Biochemist: A glutamate sits on a helix in the middle of this site, with tyrosines and a histidine nearby. It belongs to a bacterial N-acetyltransferase family protein, and the binder is an 80-residue helical miniprotein.

Target: MTTNIRTAEWKDLEAIVSIYNQAIDAGQKTADIIPVTIASRKQWFETHDPHTYPILVAVYNNIVVGYLTISPYRPGRMAVRHTAEVSYFVHYDYHHRGVASNLLEYAIHLCPSLRIKTLFAIIIDSNEYSIKLLENYGFKKWGHLPRVAEFAGVEVGHLYYGLRIADEL

Starting binder: DDDKEIIKAKNEKRVKILEKYLKEAKTKEDKKIIKKLIKYFEEGKVAEGFSLRYEASQKAKAGVPGIEIDYEKIFEELLQ

Predicted complex (target, then binder):
Amino acid sequence: MTTNIRTAEWKDLEAIVSIYNQAIDAGQKTADIIPVTIASRKQWFETHDPHTYPILVAVYNNIVVGYLTISPYRPGRMAVRHTAEVSYFVHYDYHHRGVASNLLEYAIHLCPSLRIKTLFAIIIDSNEYSIKLLENYGFKKWGHLPRVAEFAGVEVGHLYYGLRIADEL
Amino acid sequence: DDDKEIIKAKNEKRVKILEKYLKEAKTKEDKKIIKKLIKYFEEGKVAEGFSLRYEASQKAKAGVPGIEIDYEKIFEELLQ
Repeated sequence: MTTNIRTAEWKDLEAIVSIYNQAIDAGQKTADIIPVTIASRKQWFETHDPHTYPILVAVYNNIVVGYLTISPYRPGRMAVRHTAEVSYFVHYDYHHRGVASNLLEYAIHLCPSLRIKTLFAIIIDSNEYSIKLLENYGFKKWGHLPRVAEFAGVEVGHLYYGLRIADEL
Repeated sequence: DDDKEIIKAKNEKRVKILEKYLKEAKTKEDKKIIKKLIKYFEEGKVAEGFSLRYEASQKAKAGVPGIEIDYEKIFEELLQ
């Protein structure tokens, strides 16, 4: 499926919140367990500067069908300024159509211009789809933190999948 | 596995685009870069391919001899 990838705008926030709440409702796809509101996400949206840590949206027929965030790894720590975290979510009606793949490729493409050498994805260890997607793009399992999250009494872990983008900027 | 086939099909298109540029390349350095790009996408090494394309684009902006192809334009085609 061909989507248009662009930097998120304020008009996209409602769709971003809706998509994220679908992942919360599905369970074990994100560490949040209580749905978020548009109002609660306004400050979060403002902290993602388009030139350093963008939010990307995937648009199909004028519908936002997915989004991806690039976030600093341990913000304020200059030694890790060239390392970032990626998170992505797809509208559930548009799963298995290459939306996450398109978003992830675009994020990987942007990394050198954003001065990012190393990219992490931190995912819940029961998320088999994300594991396969990340491995398809050459991400490697660099770490596993077992039993760090809990959903309805079930303990799950975090996987750290890492990708080396470039040695020089 | 459906994503694996989608990615493979994208990389096959990328190789075809790059093969056209290889035929048109006039310098030893451009041929070397494009052959390496083709190999990366044939092997599914998307991140390595994008990184090499970015590096080539920066060398062209810096005036490095033998880099005459517009690697920014190639990249725009590879994303489609």

Structural biologist: That glutamate is the target's E105, and the binder's K10 and R14 form salt bridges to it. Binder helices 1, 3 and 4 all meet the target. Every structure and every effect on binding here is computed, not measured. Mutations are made in the binder, on the best design so far, which is the template.

Biochemist: Take I7M+V46N. I7, in helix 1, lies against target N136 and Y137, and V46, in helix 3, against E105 and Y137. Would you expect this to help engagement?

Structural biologist: No, it should hinder it greatly, and no reliable bound arrangement emerges. A polar amide may suit the nonpolar contact with Y137 poorly, though methionine could share the blame.

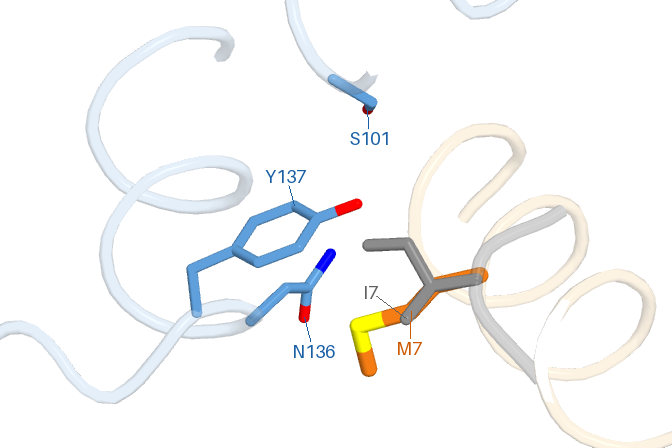
I7M near target S101, N136 and Y137, with the old side chain gray, the new one orange and target residues blue. Only one of the repeated predictions is pictured each time, with dashes for its possible hydrogen bonds; only those that persist from model to model count as bonds in the text.

Biochemist: Next is I7L+Y54D. Y54, in helix 3, rests on target P112 and S113. True or false: this would favor binding.

Structural biologist: False; it is predicted to disfavor it strongly. L7 keeps isoleucine's partners, while D54 only grazes P112. Aspartate probably offers too little hydrocarbon to cover the proline.

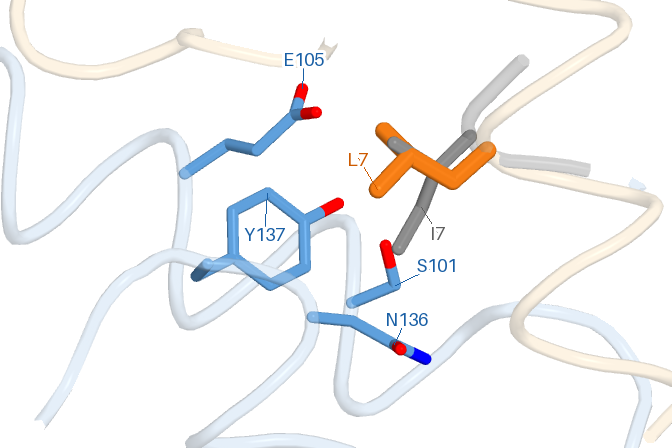
I7L with target S101, E105, N136 and Y137.

Biochemist: D3, in helix 1, hydrogen-bonds to target Y129 and leans on it. Is D3T+I7F tolerated without loss of affinity?

Structural biologist: Yes, predicted affinity is about unchanged, so the template stays. T3 still touches Y129 but hydrogen-bonds to N136, and F7 meets N136 and Y137. Binder K10 settles against E105 as V46 leaves it, so gains and losses may cancel.

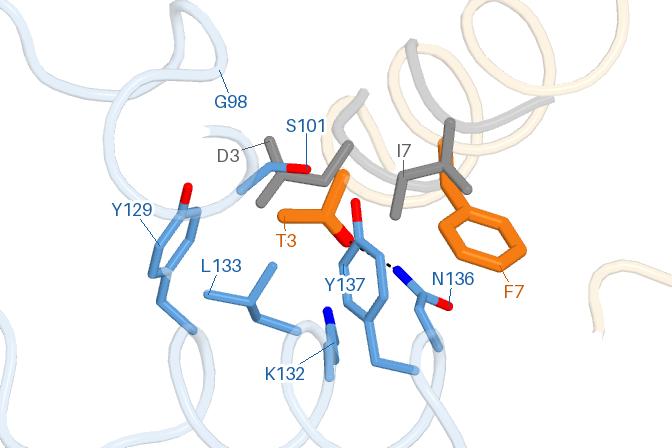
D3T+I7F with target Y129, N136, Y137 and their neighbors.

Biochemist: R14 pairs with target E105, and F75, in helix 4, lies against H109. Is R14Q+F75L an upgrade or a downgrade?

Structural biologist: Neither; a predicted sideways move, and not adopted. Q14 has no lasting partner and L75 meets E105 and Y137, but the binder sits differently, so this says little about the original salt bridge.

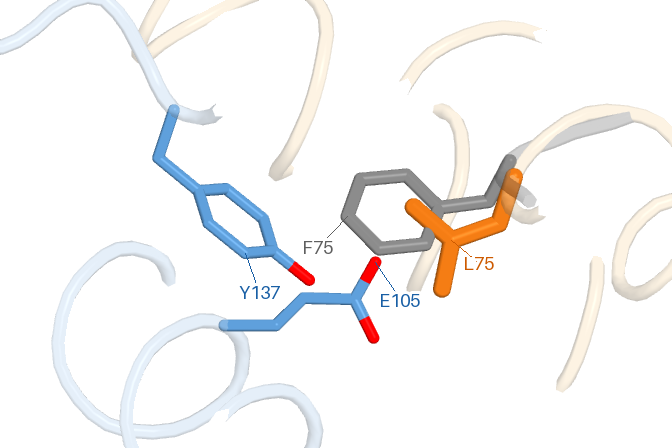
F75L with target E105 and Y137, the old binder overlaid on the new pose.

Biochemist: K4, in helix 1, brushes target N136, and A47, in helix 3, contacts L163. Would K4F+A47G be a stronger or weaker candidate?

Structural biologist: Weaker, the model suggests. F4 reaches target Y129, K132 and L133, G47 makes a backbone hydrogen bond with Y137, and binder D3 gains contacts along the H96 to G98 loop. But I7 loses N136, V46 loses E105 and F50 loses H109. The gains at the edge may not repay that central loosening.

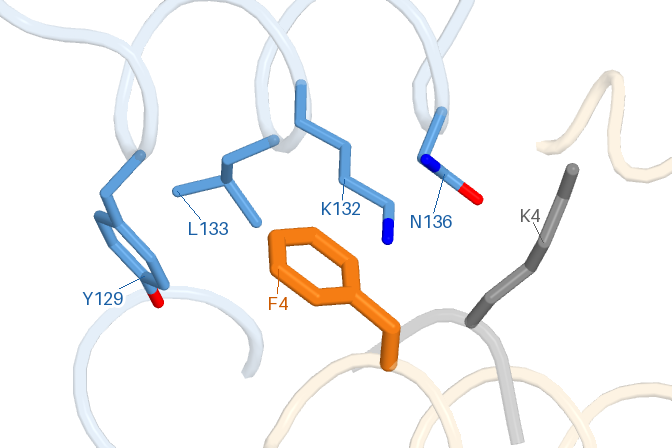
K4F with target Y129, K132, L133 and N136.

Biochemist: D3W+R14F+G44R+F50L changes the partners of Y129 and E105, a loop glycine grazing N136, and F50, which lies against target E105 and H109 from helix 3. Should it help?

Structural biologist: No, it should hinder engagement. The binder moves to another patch: W3 meets target W10, F45, E46 and P50, F14 and L50 meet target H51, and R44 finds no stable partner. Removing several original contacts together probably explains the move.

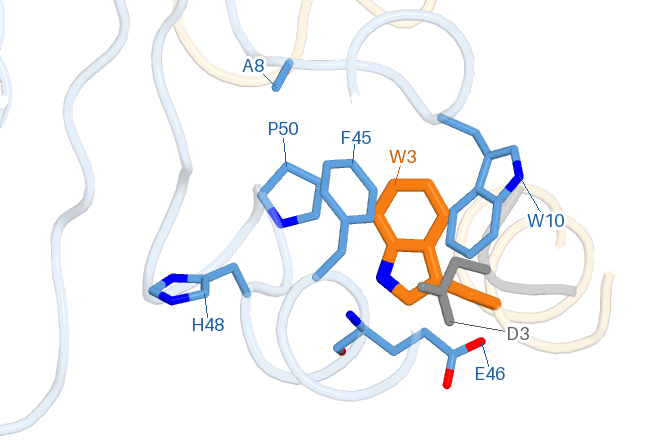
D3W with target W10, F45, E46 and P50, the old binder overlaid on the new pose.

Biochemist: In helix 3, S51 just reaches target I165, and R53 just reaches H109. True or false: S51V+R53A would favor binding.

Structural biologist: True, by prediction, and it becomes the template. V51 nestles against I165, A53 has no regular partner, and binder L79 gains H109. Valine plausibly suits an isoleucine neighbor better than a hydroxyl does, though removing arginine may also contribute.

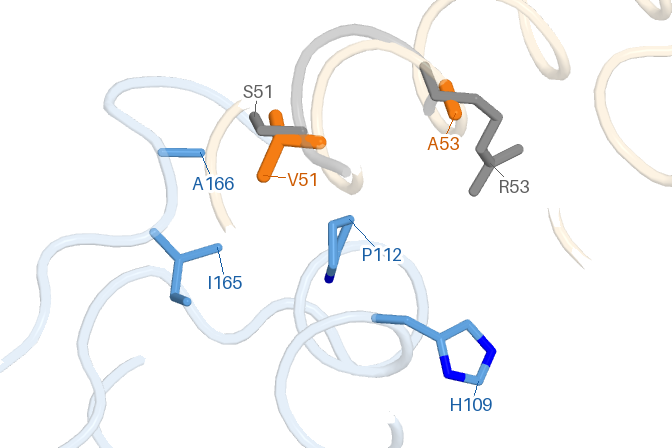
S51V+R53A with target H109, P112, I165 and A166.

Biochemist: Besides its salt bridge, K10 hydrogen-bonds to target N102, while F50 covers E105 and H109. Is K10A+F50Y tolerated?

Structural biologist: No, much of the predicted affinity is lost, and the binder cannot be placed with confidence. Alanine can make neither of lysine's polar bonds, and tyrosine may push a hydroxyl into a close fit. Either could be responsible.

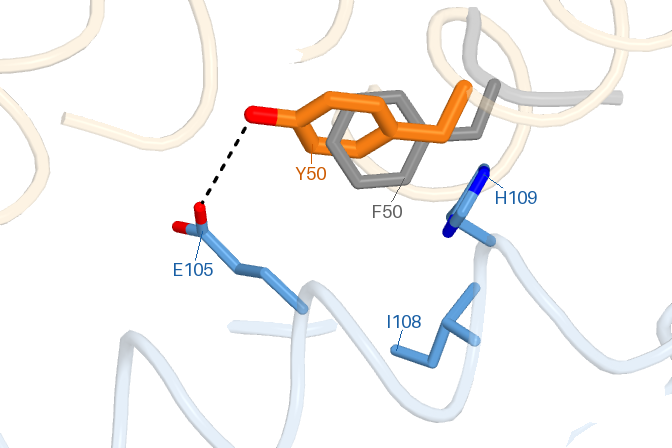
F50Y with target E105, I108 and H109.

Biochemist: V46 touches target E105 and Y137, and L79, in helix 4, touches Y106 and H109. Is V46A+L79F an upgrade or a downgrade?

Structural biologist: A large predicted downgrade. A46 keeps only Y137, and F79 trades H109 for E105. Binder A47 gains I108, but V51 loses I165. Shrinking one side chain while enlarging another may tilt the binder.

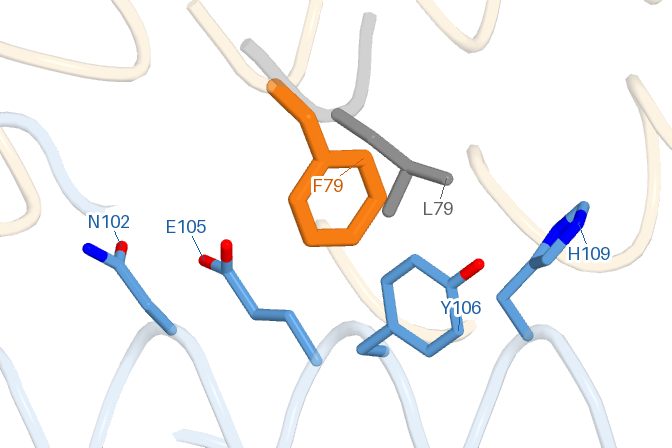
L79F with target N102, E105, Y106 and H109.

Biochemist: D1L+K10Q+V46A+A47S revisits K10 and V46. It also changes D1, at the tip grazing target K132 and N136, and A47, now lightly touching I108 and L163. Stronger or weaker?

Structural biologist: Far weaker in the model, with no trustworthy docking. Glutamine cannot form the salt bridge, and alanine again trims position 46. Both echo earlier losses, but neither is isolated.

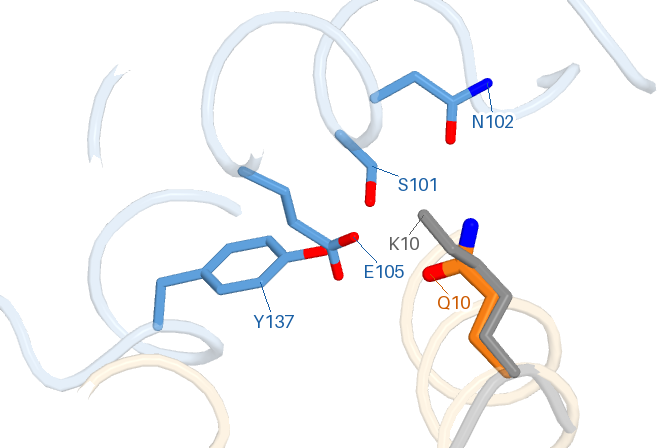
K10Q with target S101, N102, E105 and Y137, the variant overlaid on the earlier design's pose.

Biochemist: Would you expect D1N+F75I to help? D1 skims target K132 and N136, and F75 rests on H109.

Structural biologist: Yes, it should help, and it is the new template. N1 skims Y129, K132 and N136, and I75 touches H109 only faintly. Binder F50 loses E105 and V51 loses I165, so the contacts do not explain the gain.

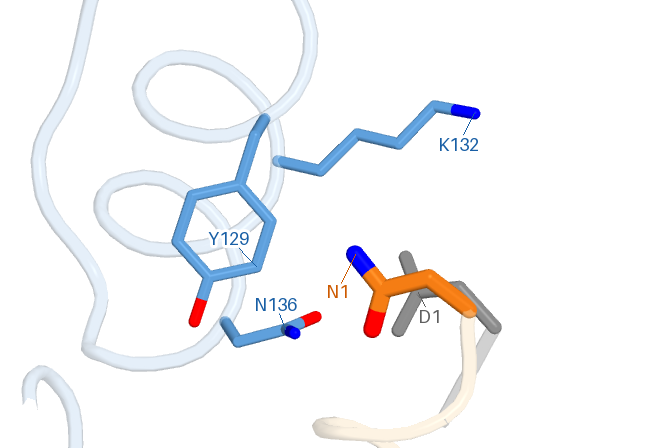
D1N with target Y129, K132 and N136.

Biochemist: In K4E+E12K+Y54K+E55I, K4 brushes target N136, Y54 covers P112 and S113, and E12 in helix 1 and E55 in helix 3 have no consistent partners. True or false: this would favor binding.

Structural biologist: True, as computed, and all four carry forward. E4 still brushes N136 and K12 stays free. K54 lies along target H109 and P112, and I55 joins it at P112. Binder A47 engages I108, while F50 regains E105 and V51 regains I165. Lysine's long hydrocarbon stem and isoleucine may cover the proline as aspartate could not, though the credit cannot be divided.

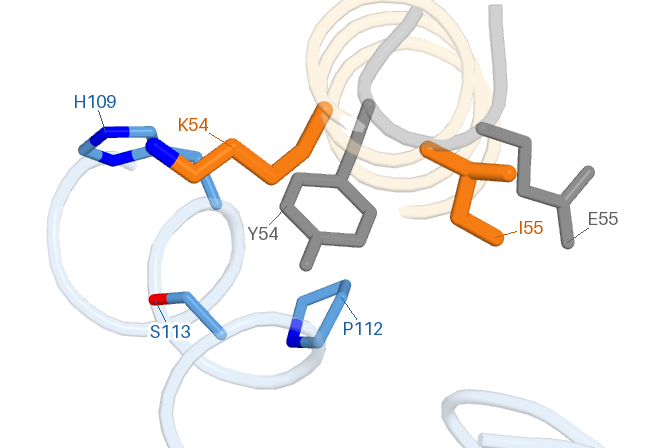
Y54K+E55I with target H109, P112 and S113.

Biochemist: At the start of helix 1, D2 grazes target H96, and D3 still bonds to Y129. Is D2S+D3H tolerated?

Structural biologist: No, predicted affinity falls. S2 loses touch, while H3 hydrogen-bonds to the backbone of Y129 and contacts Y129, K132 and L133. Removing two negative charges near target R97 and K132 might cost more than the added contact returns.

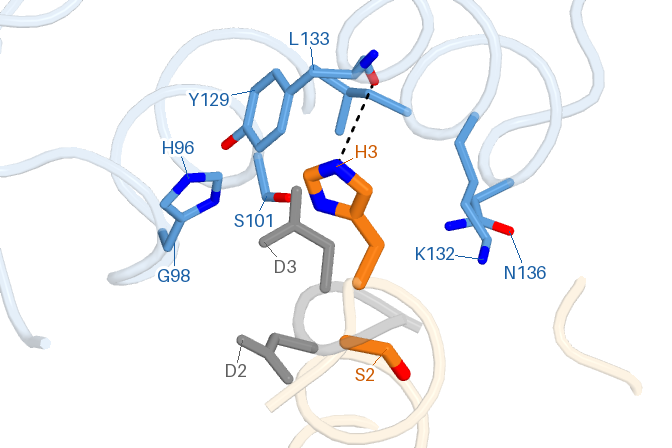
D2S+D3H with target H96, Y129, K132, L133 and their neighbors.

Biochemist: Consider E4V+V46I+A47L+E72V. V46 meets target E105 and Y137, and A47 meets I108. E4 brushes N136, and E72, in helix 4, brushes H109. Upgrade or downgrade?

Structural biologist: A steep predicted downgrade, with no dependable bound position. Enlarging neighbors 46 and 47 may overfill a tight space, although the lost glutamates could matter too.

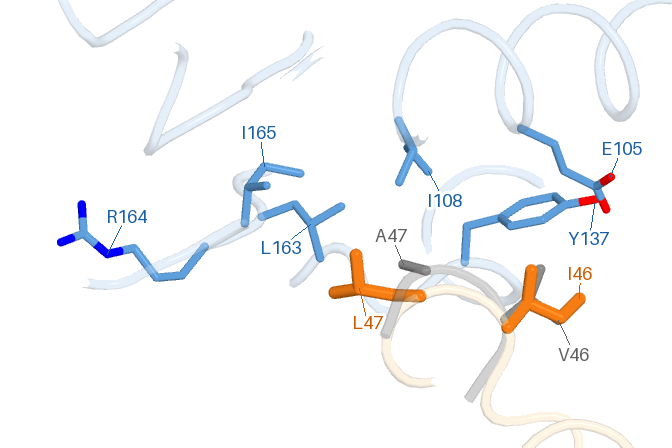
V46I+A47L with target E105, I108, Y137, L163 and their neighbors.

Biochemist: K32, in helix 2, makes no lasting contact, and I75 now sits against target H109. Would K32E+I75M be stronger or weaker?

Structural biologist: Weaker, by prediction. E32 also stays clear of the target, and M75 only skims H109. Flexible methionine may fit less snugly, but light contact accompanied a gain when I75 arrived, so that is an uncertain explanation.

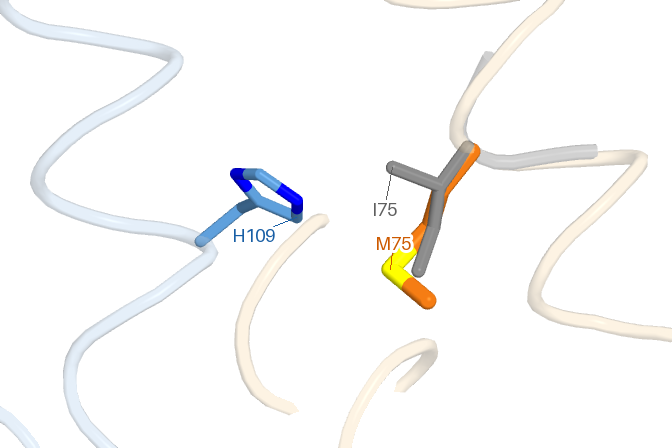
I75M with target H109.

Biochemist: N1 grazes target K132 and N136, and V51 lies against I165. Would N1D+V51S, restoring both starting residues, help engagement?

Structural biologist: No, it should hinder it greatly. D1 contacts K132, S51 hydrogen-bonds to the backbone of I165, and binder A47 gains L163. However, F50 loses E105, K54 loses H109 and I55 loses P112. Valine may help seat helix 3, though position 1 changes too.

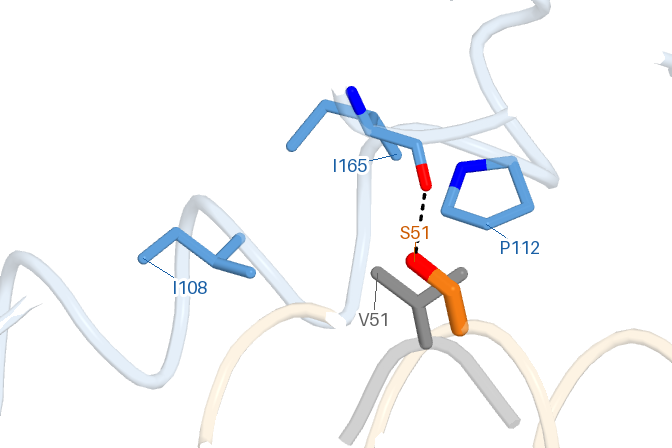
V51S with target I108, P112 and I165.

Biochemist: Which design is best overall?

Structural biologist: The template carrying D1N+K4E+E12K+S51V+R53A+Y54K+E55I+F75I. It is predicted to bind far better than the start, with a confidently modelled interface.

Final binder: NDDEEIIKAKNKKRVKILEKYLKEAKTKEDKKIIKKLIKYFEEGKVAEGFVLAKIASQKAKAGVPGIEIDYEKIIEELLQ

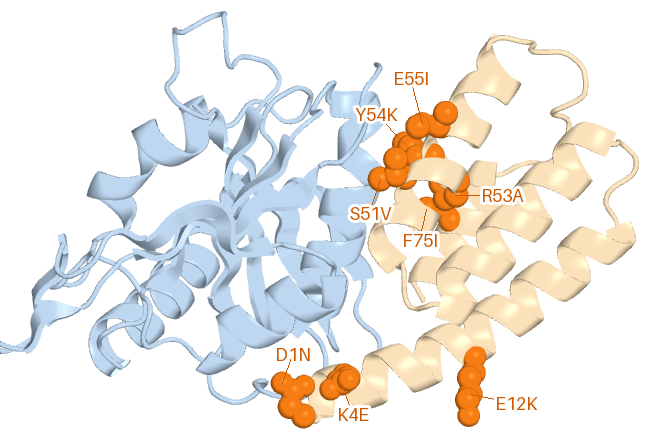
The final complex, with the target pale blue, the binder pale orange and side chains that differ from the start as orange spheres.

Biochemist: So what does this target want from a binder?

Structural biologist: The predictions favor charge pairing at target E105, surrounded by closely fitted hydrocarbon. On binder helix 1, that means K10 bonding to E105 and N102, supported by R14, a hydrophobic residue at 7 against N136 and Y137, and D3 at Y129, where threonine also appears workable.

On helix 3, they favor V46 against Y137, small A47 against I108, F50 across E105 and H109, and V51 against I165, with K54, I55 and Q58 around P112. From helix 4, the aliphatic I75 and L79 cover H109, with L79 also reaching Y106.

They disfavor variants that remove lysine from 10, alter 46, 47 or 50, return serine to 51 or put aspartate at 54. Every variant combines mutations, so these preferences are inferences. Extra contacts at the edge are no guarantee of better predicted binding, especially when helix 3 loosens.